Shaping a minibinder against the transposase ISHwa14

The target, from the ISH11-type transposase ISHwa14 of Halococcus salifodinae: MQLLDSVGLYGDRFAFDSTHLPCSQTDPDGVWMWESASEEWVYGYGLLVAVDCASDLPAGAVVVQRKQHPETATLECFERLVENTDVTMVLGDSAFDTLEFHDRCVDRQILPVCTYNPRNTADPLDIVFRIEDITEESGVQLDRGKLQDAFDGRIAVERFFSTSKEDDRRLAFRVQGRQRVETHVGLVLIDRLLTALANRLDDPTANLRKAKPW

The starting binder, 63 residues long: HDEFQKMAKRLLKSVNELIERVERGEGSPETDRKVLRELYDIRDEILELIEEDEEEEERRRRR

Predicted starting complex, target first:
Amino acid sequence: MQLLDSVGLYGDRFAFDSTHLPCSQTDPDGVWMWESASEEWVYGYGLLVAVDCASDLPAGAVVVQRKQHPETATLECFERLVENTDVTMVLGDSAFDTLEFHDRCVDRQILPVCTYNPRNTADPLDIVFRIEDITEESGVQLDRGKLQDAFDGRIAVERFFSTSKEDDRRLAFRVQGRQRVETHVGLVLIDRLLTALANRLDDPTANLRKAKPW
Amino acid sequence: HDEFQKMAKRLLKSVNELIERVERGEGSPETDRKVLRELYDIRDEILELIEEDEEEEERRRRR
Repeated sequence: MQLLDSVGLYGDRFAFDSTHLPCSQTDPDGVWMWESASEEWVYGYGLLVAVDCASDLPAGAVVVQRKQHPETATLECFERLVENTDVTMVLGDSAFDTLEFHDRCVDRQILPVCTYNPRNTADPLDIVFRIEDITEESGVQLDRGKLQDAFDGRIAVERFFSTSKEDDRRLAFRVQGRQRVETHVGLVLIDRLLTALANRLDDPTANLRKAKPW
Repeated sequence: HDEFQKMAKRLLKSVNELIERVERGEGSPETDRKVLRELYDIRDEILELIEEDEEEEERRRRR
């Protein structure tokens, strides 16, 4: 969904995260997944999203049929994001702290800011070392204060999930089958983008990224 | 299928209403042209998703 990049609604910093989408046990495509927060098994799908940190608008989503989103889904979502936006920074939790993802970001001159993953390193300070390595390769300088400010942008994904799963419940769907889940997720993303566009029409001066006179 | 169609039809109605608002000139001419292009693209995407759902429903009936 690259429909709104031409009108400047997206910023340049995006957060990746995933959630579980419960479904009926009669759906043959669902899978059992462990939900750590509730300490119970959930039958359904995984959903990986990229969300604009400035606007809370979604910029991409991948439906997965696994307990954890696979790295291929992360890379698919990332490449689509790069193709359709002016992304310069991506944020993630420890699930995104992998060498392949970091290498892919650096290859595109995009700064990955992810929390420490002990499976990849032995030291809880490794996120700082990773930033230093990428700074040297990319030329982007961050200190600890700027790192924390950048990382706080991940709240945008949490707000997107809360809105879509709990407040308006559009991701609490009743459709069955992988393909129908994918199309329903697509409609939810379109709904959020249409709402943002309508709000811009009502107040074109509010929070516009590229609304400069020519 | 029925839940998908309800949502898709609601979105299609919403995008058509936004198109009418823009065509009535609610905004600058240059901004309106860019927004109208995006609205047409969104409408086309919704129609494509509807078509994909109908093709999937047809495949399920054949199974």

The site combines a helical stretch of the target, from Arg180 to Asp202, with its first seven residues, a loop around Arg174, and Trp214. All structures and outcomes here are computed rather than measured, so the predicted effects on binding may be mistaken. Substitutions are always in the binder.

Problem. The starting binder cannot be placed reliably on the target, so Met7, in its first helix, has no clear partners. What does Met7Tyr do?

Solution. It brings a large predicted gain and becomes the reference, the design to beat. Tyr7 rests against target Leu187 and Asp191 and hydrogen bonds to the latter. A rigid ring tipped with a hydroxyl probably anchors the binder by suiting both neighbors at once.

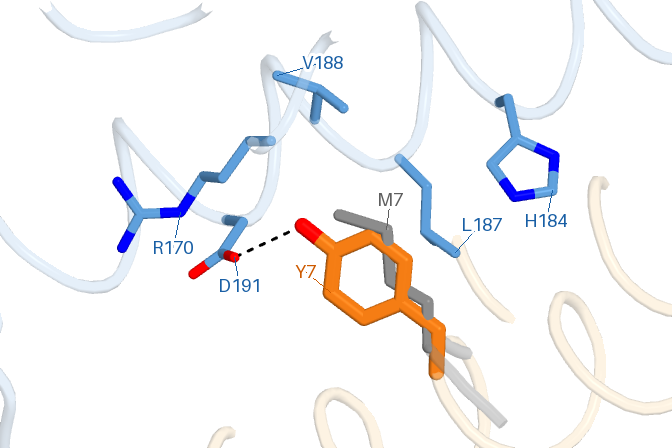
Met7Tyr, with the old side chain gray, the new one orange, and target Arg170, His184, Leu187, Val188 and Asp191 blue. Throughout, dashed lines are the polar contacts of just the one model drawn; the text goes by what most predictions agree on, which may be fewer bonds.

Problem. In the binder's second helix, Glu38 touches target Leu3 and hydrogen bonds to the Leu4 backbone, while Glu56 lies against target Gln179 and Arg180. How does Glu38Arg/Glu56Ser fare?

Solution. It scores below the reference. Arg38 keeps target Leu3 and bonds to the Gln2 backbone instead, while Ser56 only grazes target Gln179. Contacts with target Ile190 and Gly186 also disappear, so thinner packing may be responsible.

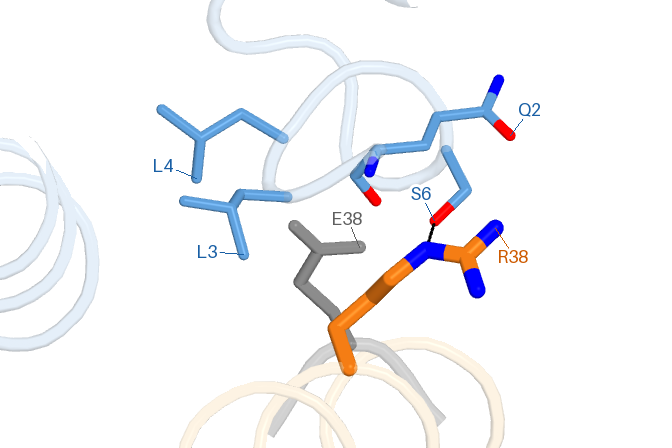
Glu38Arg beside target Gln2, Leu3, Leu4 and Ser6.

Problem. On the same helix, Lys34 meets target Ser6, and Leu49 covers target Thr183, Gly186 and Leu187. What follows from Lys34Met/Leu49Met?

Solution. Predicted affinity falls. Met49 keeps the same partners, but Met34 merely brushes target Val7. Contacts elsewhere are both gained and lost, suggesting a less favorable seating that cannot be pinned on either substitution.

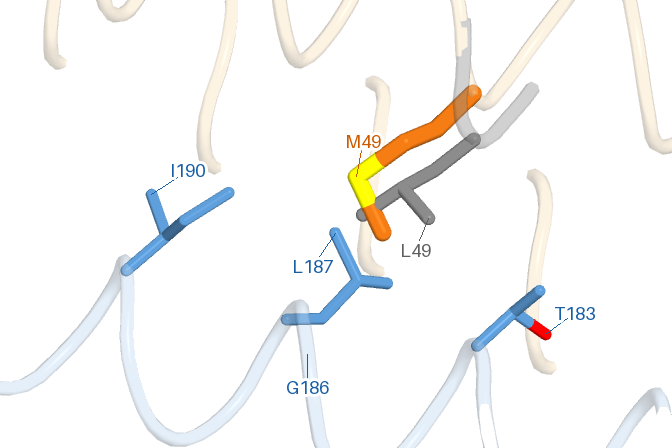
Leu49Met with target Thr183, Gly186, Leu187 and Ile190.

Problem. Further along, Glu52 skims target Gln179 and Thr183, and Asp53 forms a salt bridge with target Arg180. What about Glu52Leu/Asp53Ser?

Solution. The score is essentially unchanged, and the reference stays. Leu52 skims the same residues, and Ser53 just reaches target Thr183. The salt bridge may be dispensable, or its loss offset by new contact between binder Leu18 and target Leu194.

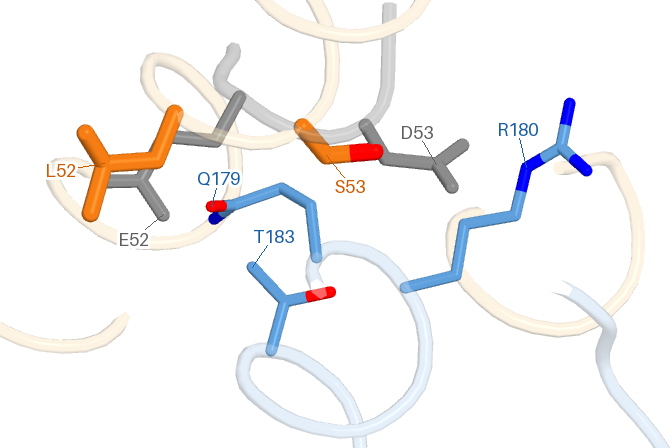
Glu52Leu/Asp53Ser near target Gln179, Arg180 and Thr183.

Problem. Ala8, in the first helix, sits against target Leu187, and Lys34 against target Ser6. Where does Ala8Val/Lys34Arg land?

Solution. It scores far below the reference. Both residues keep their partners, but binder Glu45 and Ile46 leave target Ile190, and binder Leu49 leaves target Gly186. Despite added contacts elsewhere, the extra bulk may shift the second helix off this patch.

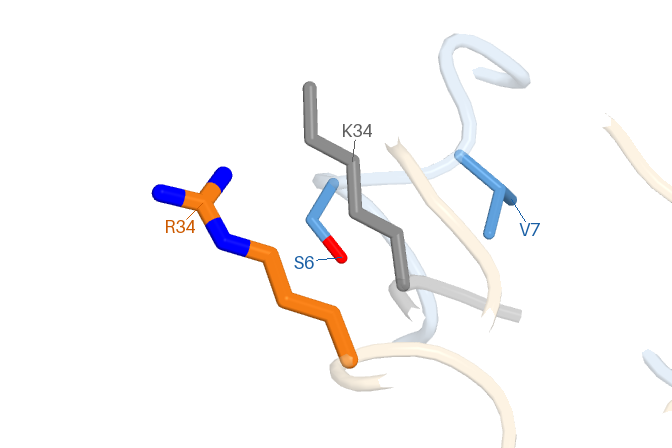
Lys34Arg beside target Ser6 and Val7.

Problem. Near the binder's end, Arg60 hydrogen bonds to the backbone of target Gln176 and lies against target Arg180 despite their like charges. Does Arg60Lys matter?

Solution. It does, giving a predicted loss. Lys60 retains the hydrogen bond and the nearby positive charge but loses the packing. Arginines can stack their flat ends, which may make the repulsion easier to bear.

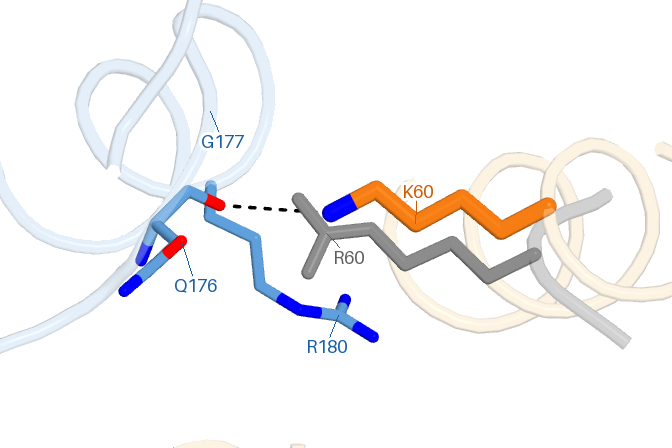
Arg60Lys with target Gln176, Gly177 and Arg180.

Problem. Tyr7 touches target Leu187 and hydrogen bonds to the negatively charged target Asp191. What happens with Tyr7Lys?

Solution. Predicted affinity falls sharply, and the binder's placement becomes uncertain again. Lysine could in principle pair with aspartate, yet like methionine it is flexible and has no ring. The position appears to need tyrosine's shape, its hydroxyl, or both.

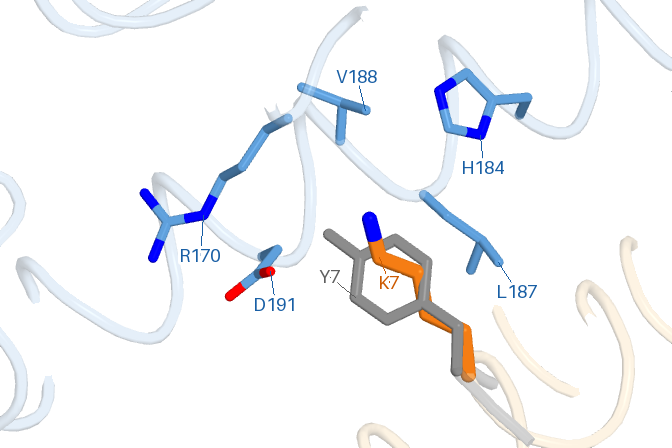
Tyr7Lys with target Arg170, His184, Leu187, Val188 and Asp191.

Problem. Ala8 contacts target Leu187, and Glu57, in the second helix, makes a salt bridge with target Arg180. How does Ala8Val/Glu57Trp compare?

Solution. This mutant is inferior by the score. Val8 still meets target Leu187, Trp57 hardly reaches target Arg180, and binder Leu49 again leaves target Gly186. Crowding by valine would fit both mutants that carry it, but the missing salt bridge could also contribute.

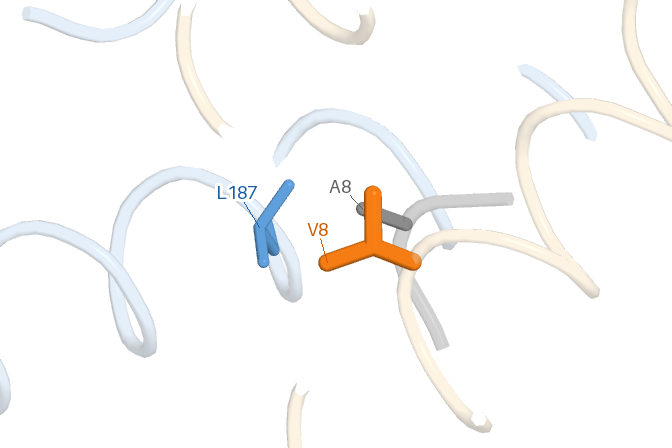
Ala8Val against target Leu187.

Problem. In the second helix, Leu39 rests on target Leu197, while Arg59 has only a glancing contact with target Gln179. What comes of Leu39Met/Arg59His?

Solution. The result is a predicted loss. Neither new residue holds a lasting contact, and packing on target Leu3 and Gly186 slips elsewhere. Losing the hydrophobic fit between the leucines is a plausible cause, though the substitutions are not tested separately.

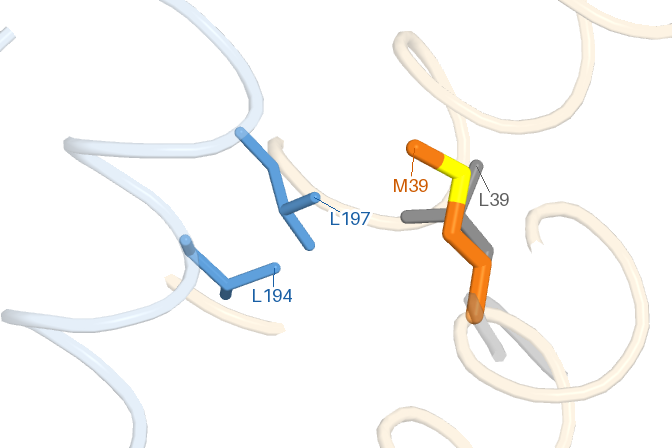
Leu39Met near target Leu194 and Leu197.

Problem. In the first helix, Phe4 lies over target Thr183, His184 and Leu187, and Ser14 touches target Trp214. What does Phe4Leu/Ser14Met do?

Solution. It scores above the reference and replaces it. Leu4 fits among target Val175, Arg180, Thr183 and His184, while Met14 spans target Leu194, Thr195 and Trp214. Binder Glu3 now reaches the target's Arg174 loop, although binder Arg60 loses its hydrogen bond. Broader nonpolar coverage probably helps, with the credit belonging to the pair.

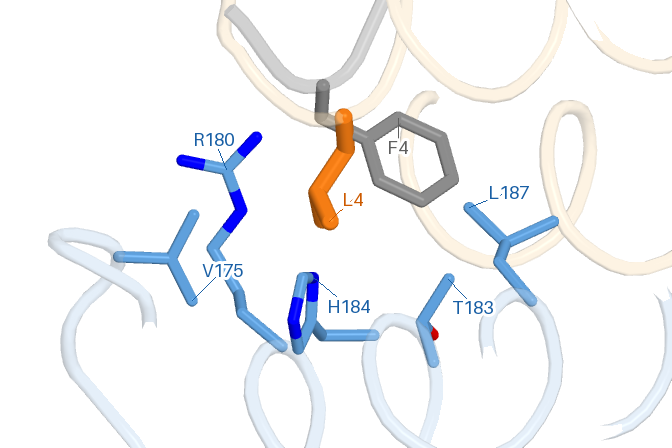
Phe4Leu among target Val175, Arg180, Thr183, His184 and Leu187.

Problem. Leu49 now contacts target Gly186 and Leu187, and Asp53 pairs with target Arg180. How does Leu49Val/Asp53Glu fare?

Solution. Predicted affinity rises, and this mutant becomes the reference. Val49 meets target Thr183 and Leu187, and Glu53 keeps the salt bridge. Binder Leu18, Arg21 and Val35 pick up target Leu197, Leu201 and Ser6, respectively, while some other contacts lapse. A shorter hydrophobic residue and a longer acid may together let the helices settle better.

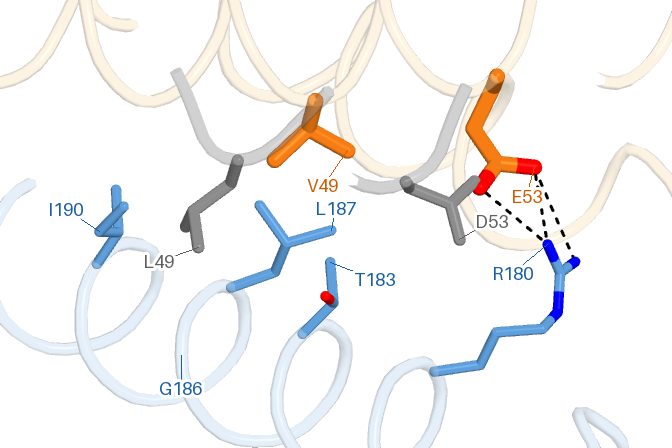
Leu49Val/Asp53Glu with target Arg180, Thr183, Gly186, Leu187 and Ile190.

Problem. Ser28 lies in the loop between the binder's helices, with no persistent target contact. What is the effect of Ser28Gly?

Solution. The mutant scores level with the reference and is not kept. Gly28 also finds no partner, presumably because this position is too far from the target.

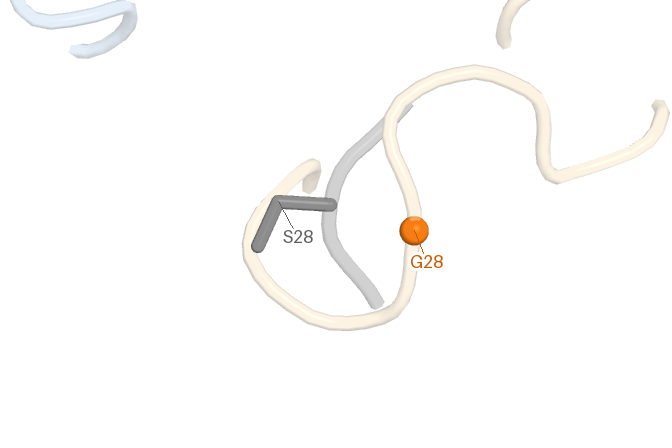
Ser28Gly, with no target residue near enough to draw.

Problem. Lys34 now only brushes target Ser6. Does Lys34His change the prediction?

Solution. Not appreciably, so lysine stays. His34 makes the same faint contact, suggesting a peripheral position. A salt bridge appears between binder Arg10 and target Asp191 without a net predicted benefit.

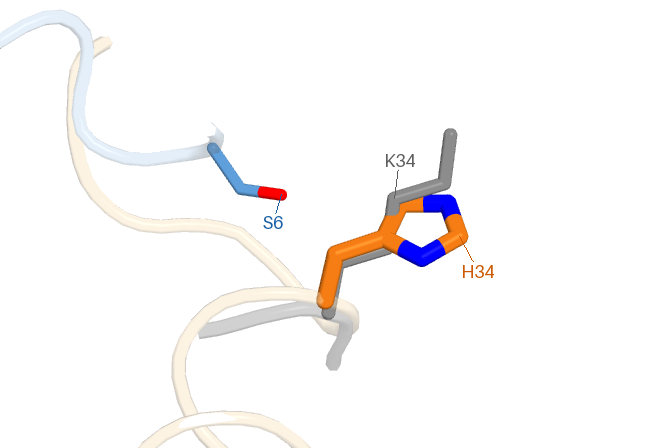
Lys34His beside target Ser6.

Problem. Glu38 now lies against target Gln2, Leu4 and Ser6, hydrogen bonding to that serine's backbone and side chain. Leu47, on the same binder helix, has no stable partner. What about Glu38Asp/Leu47Ile?

Solution. It roughly ties, and the reference stands. Asp38 gives up those contacts and sits near the like charge of target Asp5, while Ile47 stays off the interface. Packing is lost elsewhere too, so the contacts do not explain the tie.

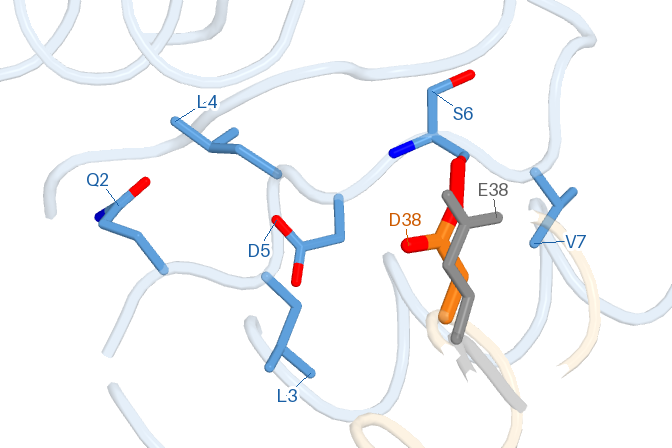
Glu38Asp alongside target residues Gln2 through Val7.

Problem. In the first helix, Glu3 touches target Arg174 and Val175 and hydrogen bonds to their backbones, while Glu17 leans on target Trp214. Where does Glu3Asp/Glu17Tyr land?

Solution. Predicted affinity holds steady, and neither substitution is adopted. Asp3 scarcely reaches target Arg174, Tyr17 keeps target Trp214, and binder Arg21 gains a hydrogen bond to the backbone of target Leu201. Either the effects cancel or these contacts count for little.

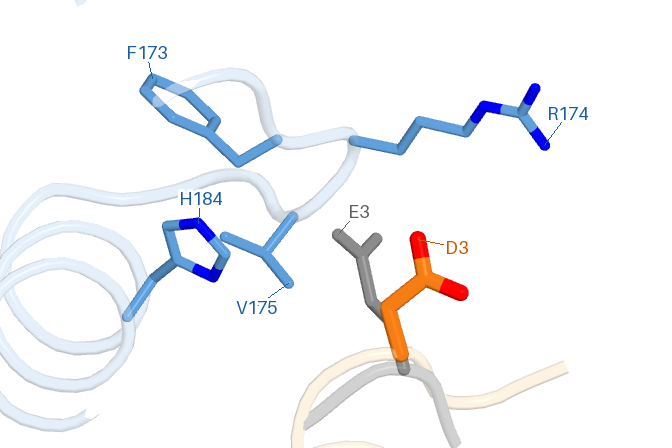
Glu3Asp near target Phe173, Arg174, Val175 and His184.

Problem. With Glu3 still bonded to target Arg174 and Val175, what does Glu3Gly do alone?

Solution. The score hardly moves, and glutamate is retained. Gly3 has no lasting target contact, which suggests that the hydrogen bonds to this loop add little, perhaps because water serves as well.

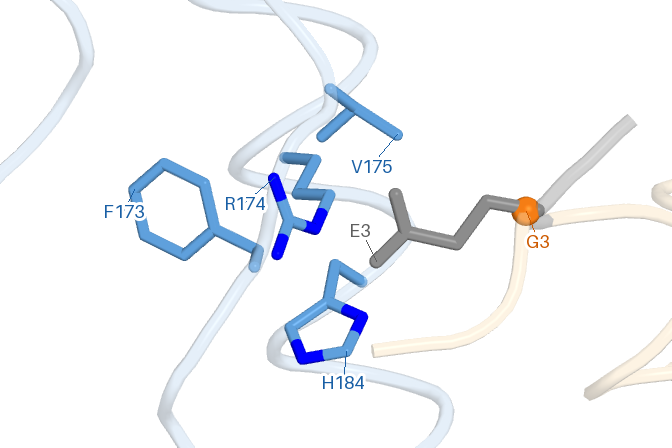
Glu3Gly near target Phe173, Arg174, Val175 and His184.

Problem. Glu17 rests against target Trp214. What follows from Glu17Asp?

Solution. There is no clear predicted change, so the reference remains. The shorter Asp17 loses target Trp214, as does binder Met14. That tryptophan therefore seems a minor part of the site.

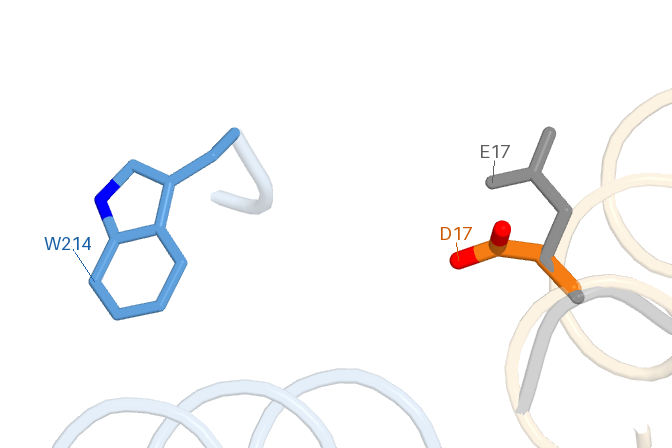
Glu17Asp with target Trp214.

Problem. Leu4 sits among target Val175, Arg180, Thr183 and His184, and Ala8 meets target Leu187. How does Leu4Phe/Ala8Phe compare?

Solution. It is inferior by the score. Both rings contact target Leu187, and Phe4 keeps target Val175 and His184 but leaves Arg180 and Thr183. Binder Glu3 loses its grip on the loop, though that alone seemed harmless earlier. Crowding around target Leu187 is a likelier cause, and binder Arg10 also nears the like charge of target Arg170 while pairing with Asp191.

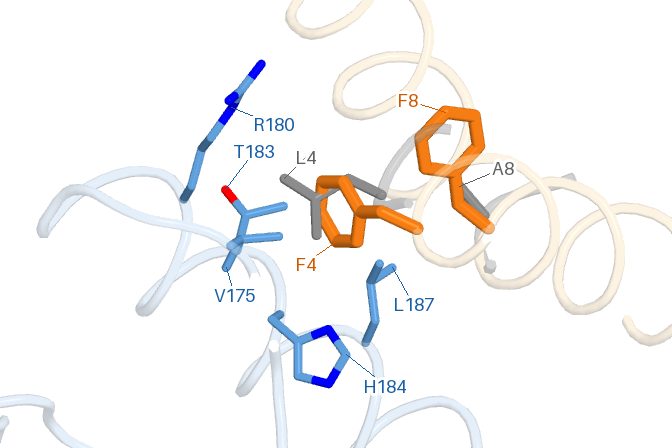
Leu4Phe/Ala8Phe with target Val175, Arg180, Thr183, His184 and Leu187.

The best design overall carries Phe4Leu/Met7Tyr/Ser14Met/Leu49Val/Asp53Glu. It scores far above the start and has a confidently predicted interface.

Its sequence: HDELQKYAKRLLKMVNELIERVERGEGSPETDRKVLRELYDIRDEILEVIEEEEEEEERRRRR

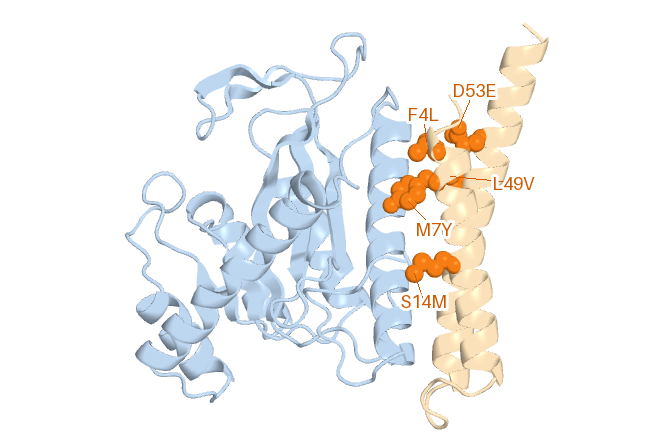
The whole final complex, with the target pale blue, the binder pale orange, and side chains that differ from the start as orange spheres.

What, then, does this target want? The predictions favor, above all, tyrosine at binder position 7, lying on target Leu187 and hydrogen bonding to Asp191. Around it they favor a nonpolar face, with binder Leu11, Val15, Leu18, Leu39, Ile42 and Ile46 covering the strip of target Leu187, Ile190, Leu194 and Leu197. They also prefer binder Leu4 together with the long Met14, and the compact Val49 together with Glu53, whose acid reaches target Arg180. Each preference is established only for the pair.

Binder positions 3, 17, 28 and 34 tolerate the single substitutions tried. The predictions argue against methionine or lysine at binder position 7 and lysine at 60. More tentatively, since other substitutions came along, they discourage enlarging binder Ala8 or replacing binder Leu39.